Mutating a minibinder against a Streptomyces DUF4351 protein

The target is a DUF4351 domain-containing protein from Streptomyces.

Target sequence: MGTGLRHFRGFVAESFRDEGRVEGRAEDILRILDLRGVPVPEAARQRVSACTDLAVLDVWFERAVTAPSADAVFGDG

Starting binder: MSKIEKEKLEAIKKIIFLIGGMYFGNGPDYSEEEAYEKLEELYEELEKAESLKDLEKIVKEYMPEKFEMFETLVEPINNSPKFKN

Backbone model:
């Protein structure tokens, strides 16, 4: 049984309640940056983890896939 | 394939899977059961993949709207100091 499948199954089920999706999306943003080798300063990590707006987190998620730095994820270039 | 190239491939697989979770989880076209089935299929195909060409085919098949994102992701990883030869 894959833990990732259970996570994503729970993520879909939480779409009506938002709380699980918010935390999951924030964690995924940080995981993507780590997998890419992009340094994540503590301030940036706290900013991502503190966000409760799923629409903002979805934007940050997509940027995290390609951004050249953690600051670029947040968009104020 | 070198140890570094294997590490790059594994990192890209994990990122594709995370994109897949958002893609199928947010997708309006899938019931919950269909989304889980697609994620399971994606996982199995990623496990079989042995090259970037394999990953390109998987992204085009499962998430064609994310293909440009995939292409943009690959080049920076190849040049990342984390994965220097």
């Amino acid at each position: 049984m894959g833990t990732g499948l259970r996570h994503f199954r729970g993520f879909v089920a939480e779409s009506f309640r938002d709380e699980g999706r918010v935390e999951g999306r924030a964690e995924d943003i940080l995981r993507i940056l780590d997998l890419r080798g992009v340094p994540v300063p503590e301030a940036a990590r706290q900013r991502v983890s503190a966000c409760t707006d799923l629409a903002v987190l979805d934007v940050w998620f997509e940027r995290a896939v390609t951004a050249p730095s953690a600051d670029a994820v947040f968009g104020d270039g | 394939m070198s140890k570094i190239e294997k590490e790059k491939l594994e990192a890209i697989k994990k990122i594709i899977f995370l994109i897949g979770g958002m893609y199928f989880g947010n997708g309006p076209d899938y019931s919950e059961e269909e989304a889980y089935e697609k994620l399971e299929e994606l996982y199995e195909e990623l496990e079989k993949a042995e090259s970037l060409k394999d990953l390109e085919k998987i992204v085009k098949e499962y998430m064609p709207e994310k293909f440009e994102m995939f292409e943009t992701l690959v080049e920076p990883i190849n040049n990342s100091p984390k994965f220097k030869n």

All structures and effects on binding are computed, not measured.

Design 1. The Gly21Phe and Glu40Val substitutions reduce predicted affinity relative to the parent, the best binder so far and here the starting sequence. Neither original residue holds a steady contact. Phe21 now meets target Ser15 and Val40 meets target Phe8 and Arg9, but binder Lys82 loses its hydrogen bond to the target's Asp34 backbone. Added contacts evidently need not help, and the parent stays.

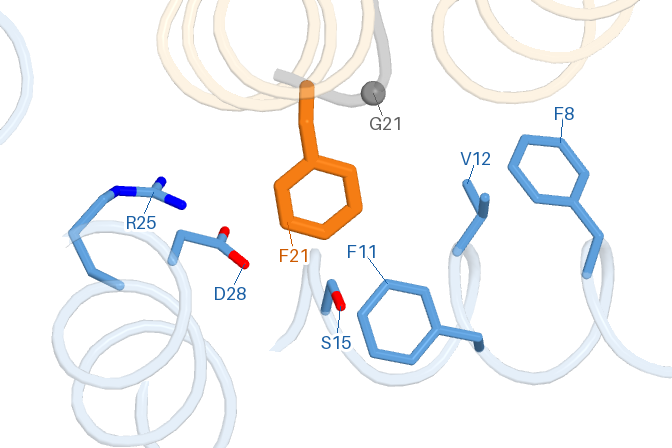
Gly21Phe, with the old side chain gray, the new one orange, and target residues including Phe8 and Ser15 blue. Here and below, any dashes link polar atoms that lie close in one sampled model; the discussion ignores those that don't recur across predictions.

Design 2. Phe17Tyr, Lys66Glu, Leu73Tyr and Ile77Tyr seem to diminish modelled affinity and are dropped. Tyr17 reaches beyond target Phe8 to Leu5, Arg9 and Val12, but Glu66 replaces a salt bridge to target Glu62 with a pairing of like charges. That repulsion is a plausible cost, though it is not isolated.

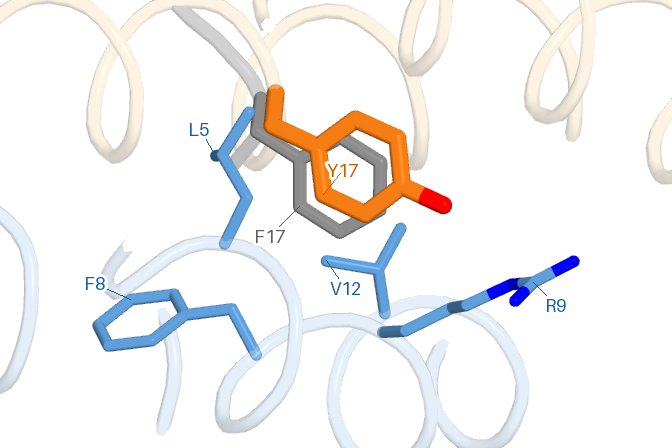
Phe17Tyr beside target Leu5, Phe8, Arg9 and Val12.

Design 3. For Leu18Phe with Glu32Val, the prediction is unfavorable. Phe18 keeps the leucine's partners and adds target Leu35 and Phe61, while Val32 only grazes target Phe16. The contacts do not explain the decline, and the parent is retained.

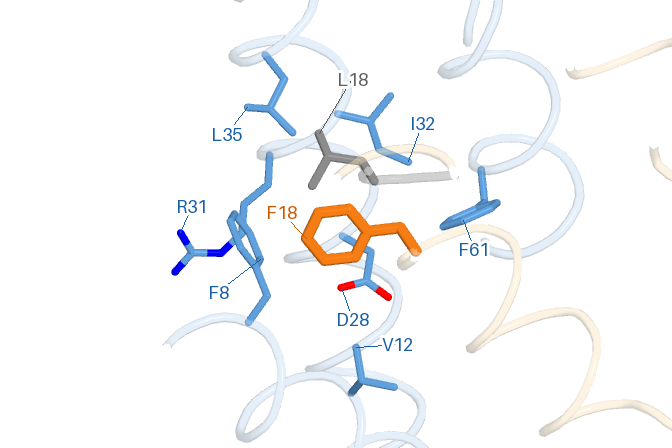
Leu18Phe among target residues including Phe8, Ile32, Leu35 and Phe61.

Design 4. The Ile15Ser, Phe17Met, Ala35Arg and Leu73Val variant's computed affinity decreases, so it is set aside. Binder Ile15 rests against target Leu35 and Arg36, and binder Leu73 against target Arg36 and Val65. Their shorter replacements hardly reach the target, suggesting that this patch needs nonpolar bulk.

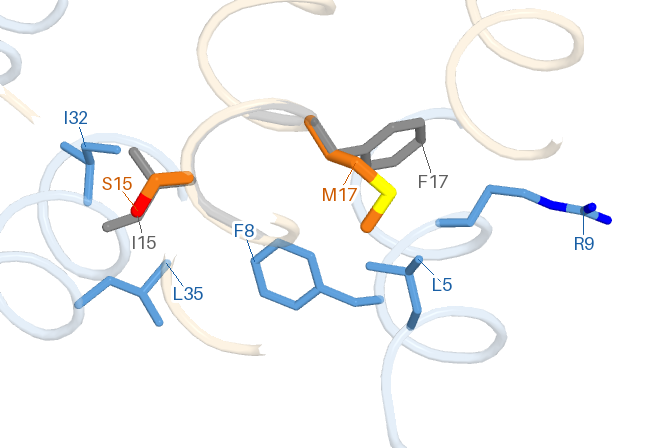
Phe17Met and Ile15Ser with target Leu5, Phe8, Arg9, Ile32 and Leu35.

Design 5. Once Tyr36Met, Met69Phe, Leu73Trp and Ser80Gln are in the sequence, affinity is expected to be lower. Gln80 gains a hydrogen bond to the target's Leu35 backbone, but Phe69 loses methionine's contacts with target Glu62 and Val65, and Trp73 loses target Arg36. Large rings may fit poorly along binder helix 4. Nothing is kept.

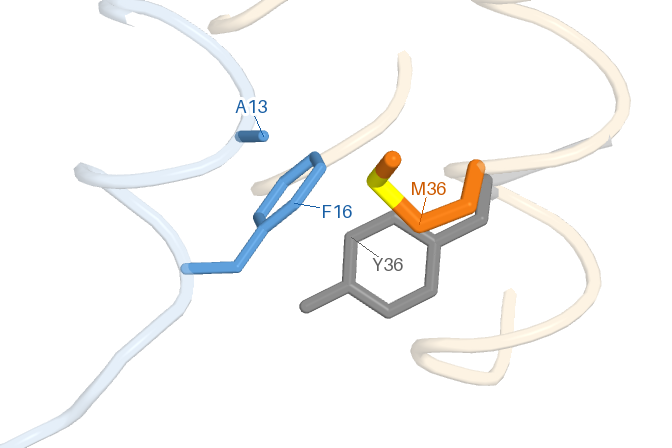
Tyr36Met with target Ala13 and Phe16.

Design 6. Lys66Arg with Lys82Tyr is predicted to come out far behind the parent, which stays. Arg66 loses the salt bridge to target Glu62, Tyr82 gives up lysine's hold on target Asp34 and Gly37, and the binder shifts. Releasing both polar anchors at once may account for the size of the drop.

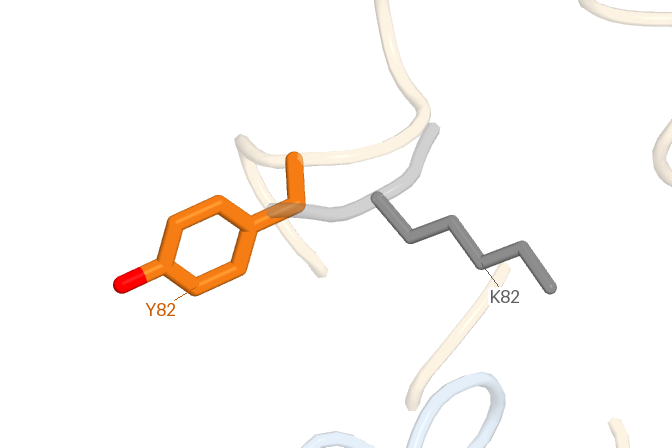
Lys82Tyr, with no target residue near enough to draw.

Design 7. The Leu39His and Lys66Arg substitutions are about neutral for predicted affinity and are not adopted. His39 meets target Val12 and Phe16, where leucine has no steady contact. This time Arg66 preserves the bridge to target Glu62, suggesting that arginine alone does not explain the previous drop.

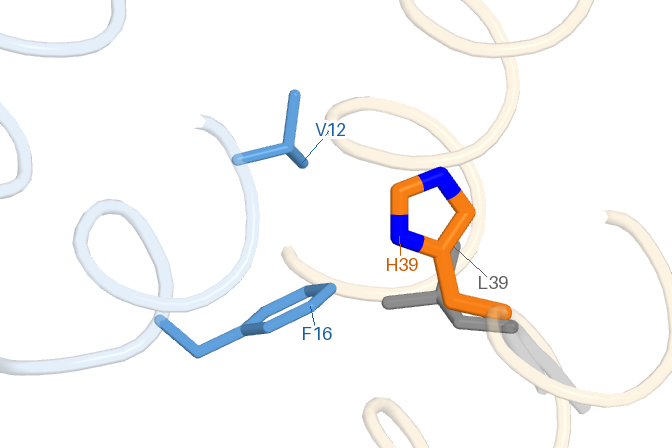
Leu39His beside target Val12 and Phe16.

Design 8. Glu40Asp and Lys82His seem to leave modelled affinity intact, and the parent stands. Asp40 gains a salt bridge to target Arg9, while His82 loses target Asp34 and Gly37. The gain may offset the loss, or both may be small.

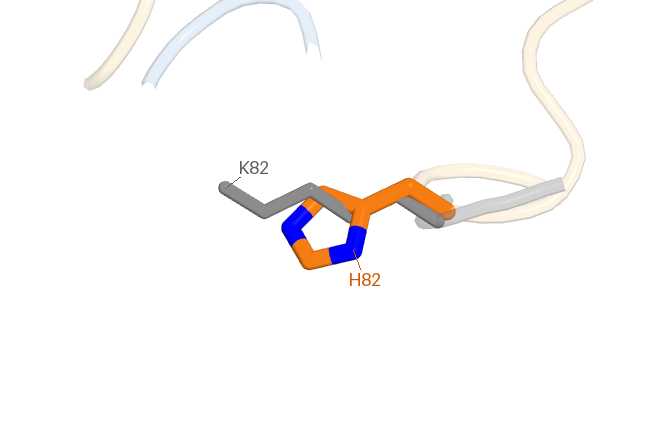
Lys82His, with no target residue within drawing range.

Design 9. For Lys14Ile with Asn26Asp, the prediction is essentially no effect. Ile14 extends from target Leu35 to Gly4, Leu5 and Phe8. Asp26 trades a hydrogen bond to target Arg21 for salt bridges to Arg21 and Arg25, but sits near the target's negative Asp58, which may cancel the benefit. Neither is carried forward.

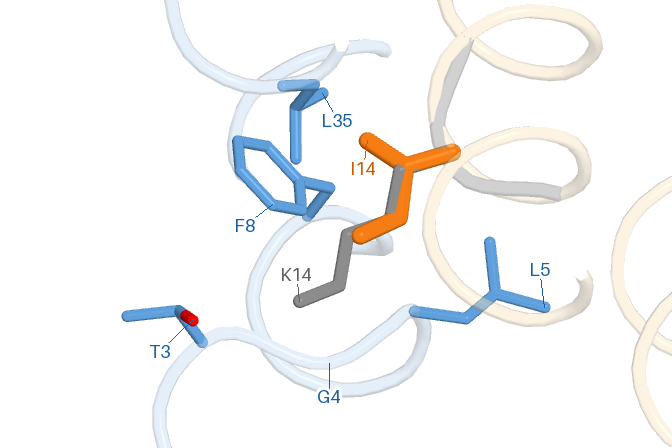
Lys14Ile with target Thr3, Gly4, Leu5, Phe8 and Leu35.

Design 10. The Met22Gln and Pro76Ala variant's computed affinity increases greatly, and it becomes the parent. Gln22, on helix 1, keeps methionine's contacts with target Arg25 and Phe61 and now hydrogen bonds to Glu62, although binder Asn26 loses its bond to target Arg21. An amide probably suits these charged surroundings better than a nonpolar chain. Ala76, like proline, only brushes target Arg36, but it may steady helix 4, so credit cannot be assigned.

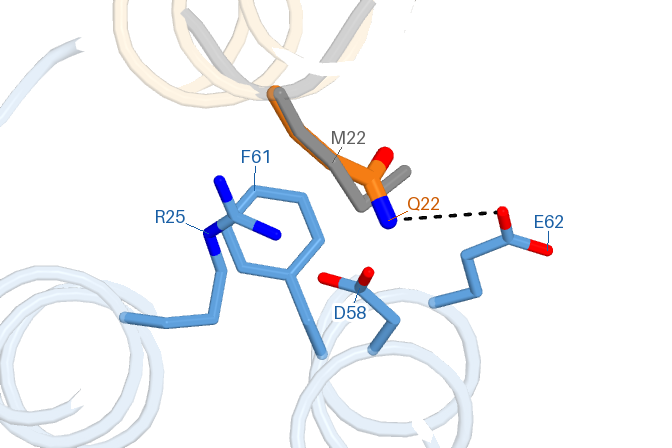
Met22Gln among target Arg25, Asp58, Phe61 and Glu62.

Design 11. Once Gly25Lys, Asn26Asp, Ser80Lys and Lys82Phe are added to this parent, affinity is expected to be lower. Lys80 puts a positive charge near target Arg36, whose backbone the serine bonds to. Phe82 cannot make lysine's hydrogen bonds to the target's Asp34 and Leu35 backbone. The binder moves, its Gln22 loses the bond to target Glu62, and the set is discarded.

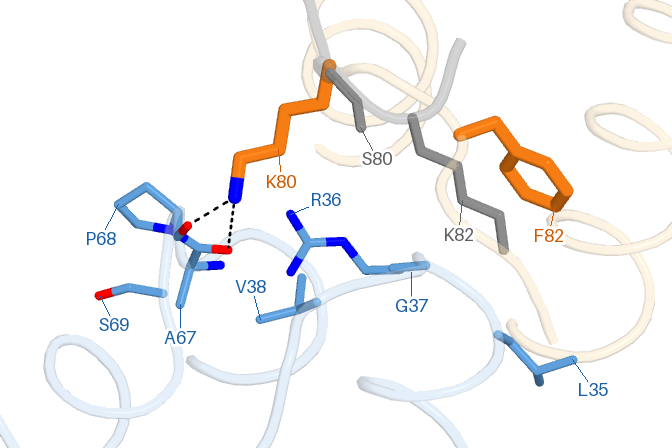
Lys82Phe and Ser80Lys with target residues including Leu35, Arg36 and Pro68.

Design 12. Glu32Pro with Glu40Met is predicted to come out about level with the parent, which stays. Pro32 loses contact with target Arg17, and Met40 loses the salt bridge this parent makes to target Arg9. These helix 2 contacts appear dispensable.

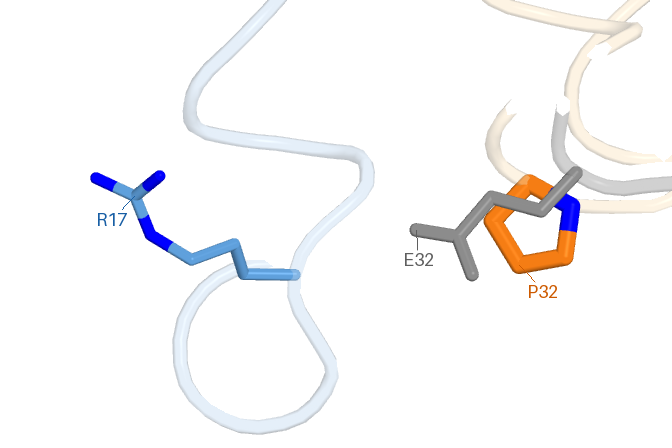
Glu32Pro with target Arg17.

Design 13. The Lys14Glu, Tyr30Leu, Glu32Pro and Thr72Gly substitutions enhance predicted affinity, and all pass into the new parent. Glu14 lets go of target Leu5, keeps Phe8 and Leu35, and gains a salt bridge to Arg31. Binder Asn26 also regains target Arg21. Leu30, Pro32 and Gly72 make little or no contact, so the charge reversal is the likeliest contributor, though it is never tried alone.

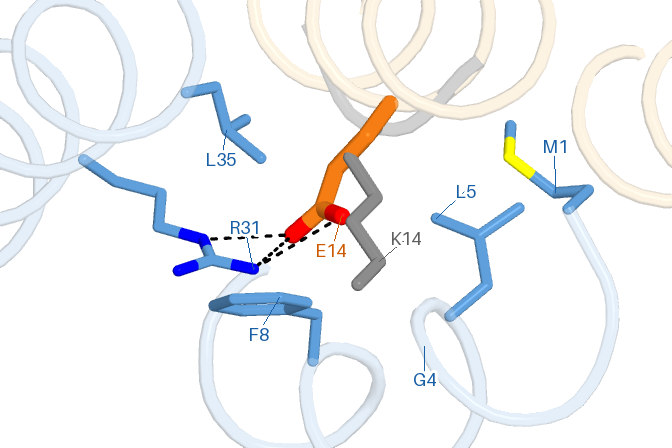
Lys14Glu among target residues including Phe8, Arg31 and Leu35.

Design 14. Asn26Val, Glu47Phe, Ile77Glu and Lys82Arg seem to diminish modelled affinity and are dropped. Glu77 gains a salt bridge to target Arg36, and Arg82 preserves lysine's backbone bonds. However, Val26 cannot hydrogen bond to target Arg21 and Asp58, and in the altered pose binder Gln22 loses its bonds to target Asp58 and Glu62. Those losses probably outweigh the new bridge.

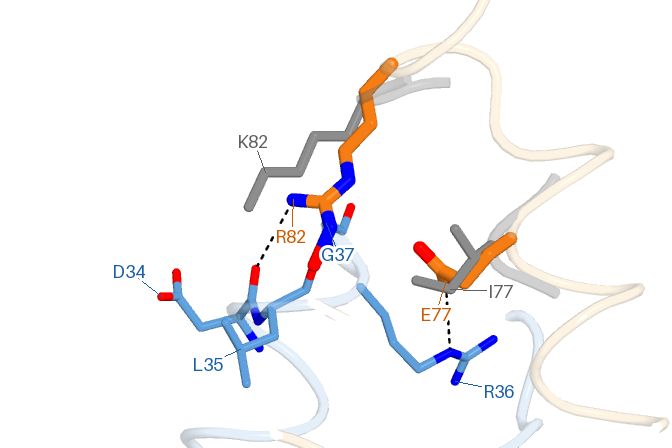
Lys82Arg and Ile77Glu with target Asp34, Leu35, Arg36 and Gly37.

Design 15. For Lys66Tyr with Lys82His, the prediction is unfavorable. Tyr66 forfeits the bridge to target Glu62, and His82 still touches target Gly37 but loses the backbone bonds. Binder Gln22 also exchanges its bond to target Glu62 for one to Arg25. As in design 6, losing both lysines' polar contacts appears costly, and the parent stands.

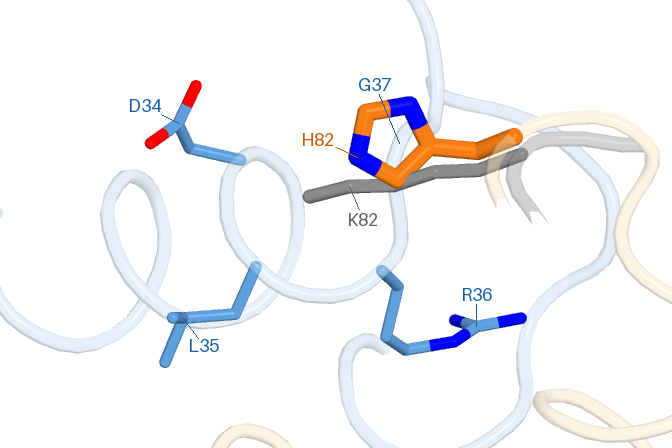
Lys82His with target Asp34, Leu35, Arg36 and Gly37.

Design 16. The Leu18Glu, Gly25Gln, Leu46Val and Ala76Leu variant's computed affinity decreases sharply, so it is set aside. Glu18 bridges to target Arg31, but brings a charge near Asp28 and against the nonpolar Ile32 and Phe61 that leucine covers. Burying an acid there is probably expensive. Val46 also loses target Met1.

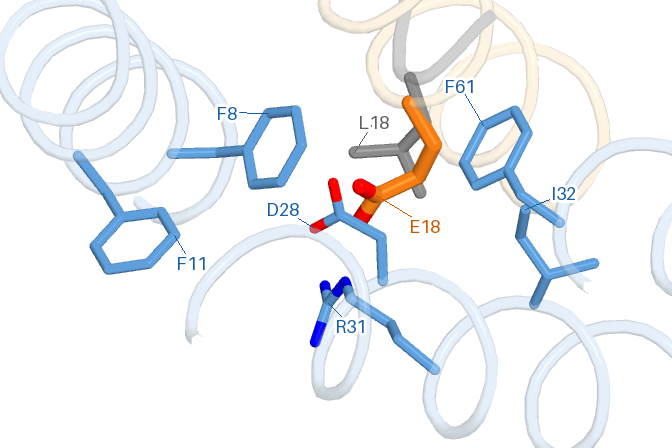
Leu18Glu among target residues including Asp28, Arg31, Ile32 and Phe61.

Design 17. Once Gln22Tyr, Asn26Asp, Leu46Tyr and Ala76Asn are in the sequence, affinity is expected to be much lower. Tyr22 hydrogen bonds to target Asp28 instead of Asp58 and Glu62. Asp26 bridges target Arg21 and Arg25 but faces the like charge of Asp58, and Tyr46 loses target Met1. Disruption of the polar network may be to blame, and nothing is kept.

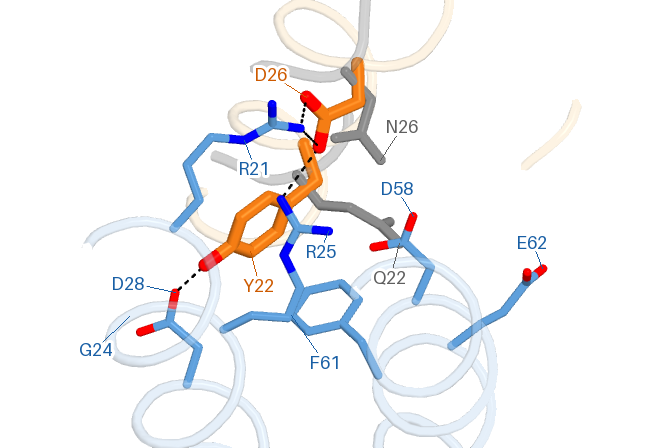
Gln22Tyr and Asn26Asp with target residues including Arg21, Arg25, Asp28, Asp58 and Glu62.

Design 18. The combination of Lys13Thr, Asn26Asp, Leu46Phe and Phe83Asp is predicted to come out far behind the parent. Thr13 and Phe46 both lose target Met1. Asp26 again bridges the arginines while lying near target Asp58, and binder Gln22 loses its bond to that aspartate. Since Asn26Asp is tolerated in design 9, the cost may depend on Gln22 or come from the other mutations.

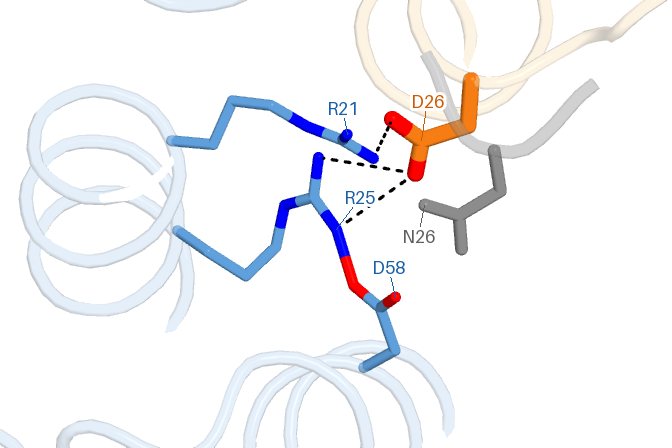
Asn26Asp with target Arg21, Arg25 and Asp58.

Design 13 is the best overall, with a confidently modelled interface and predicted binding far better than the start. It carries Lys14Glu, Met22Gln, Tyr30Leu, Glu32Pro, Thr72Gly and Pro76Ala.

Final binder: MSKIEKEKLEAIKEIIFLIGGQYFGNGPDLSPEEAYEKLEELYEELEKAESLKDLEKIVKEYMPEKFEMFEGLVEAINNSPKFKN

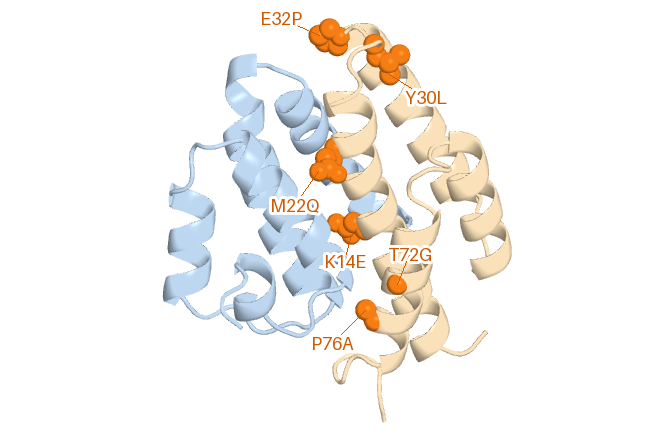
The final complex, with the target pale blue, the binder pale orange and the mutated side chains as orange spheres.

Against this target, the predictions favor an aliphatic core with polar partners around it. Binder Ile15, Leu18 and Ile19 on helix 1, with Met69, Leu73 and Ile77 on helix 4, cover target Ile32, Leu35, Arg36, Phe61 and Val65. Neutral amides at binder positions 22 and 26 appear to suit the mixed charges of target Arg21, Arg25, Asp58 and Glu62. The favored binder also offers an acid at 14 for target Arg31, a positive charge at 66 for target Glu62, and a long hydrogen bond donor at 82 for the target's Asp34 and Leu35 backbone.

Because the mutations come in groups, these preferences are inferences. The predictions lean against an acid or a ring at binder position 18, smaller side chains at 15 and 73, aromatics at 69 and 73, and losing the polar contacts of 66 and 82 together. They favor matching the target's local chemistry over simply adding contacts.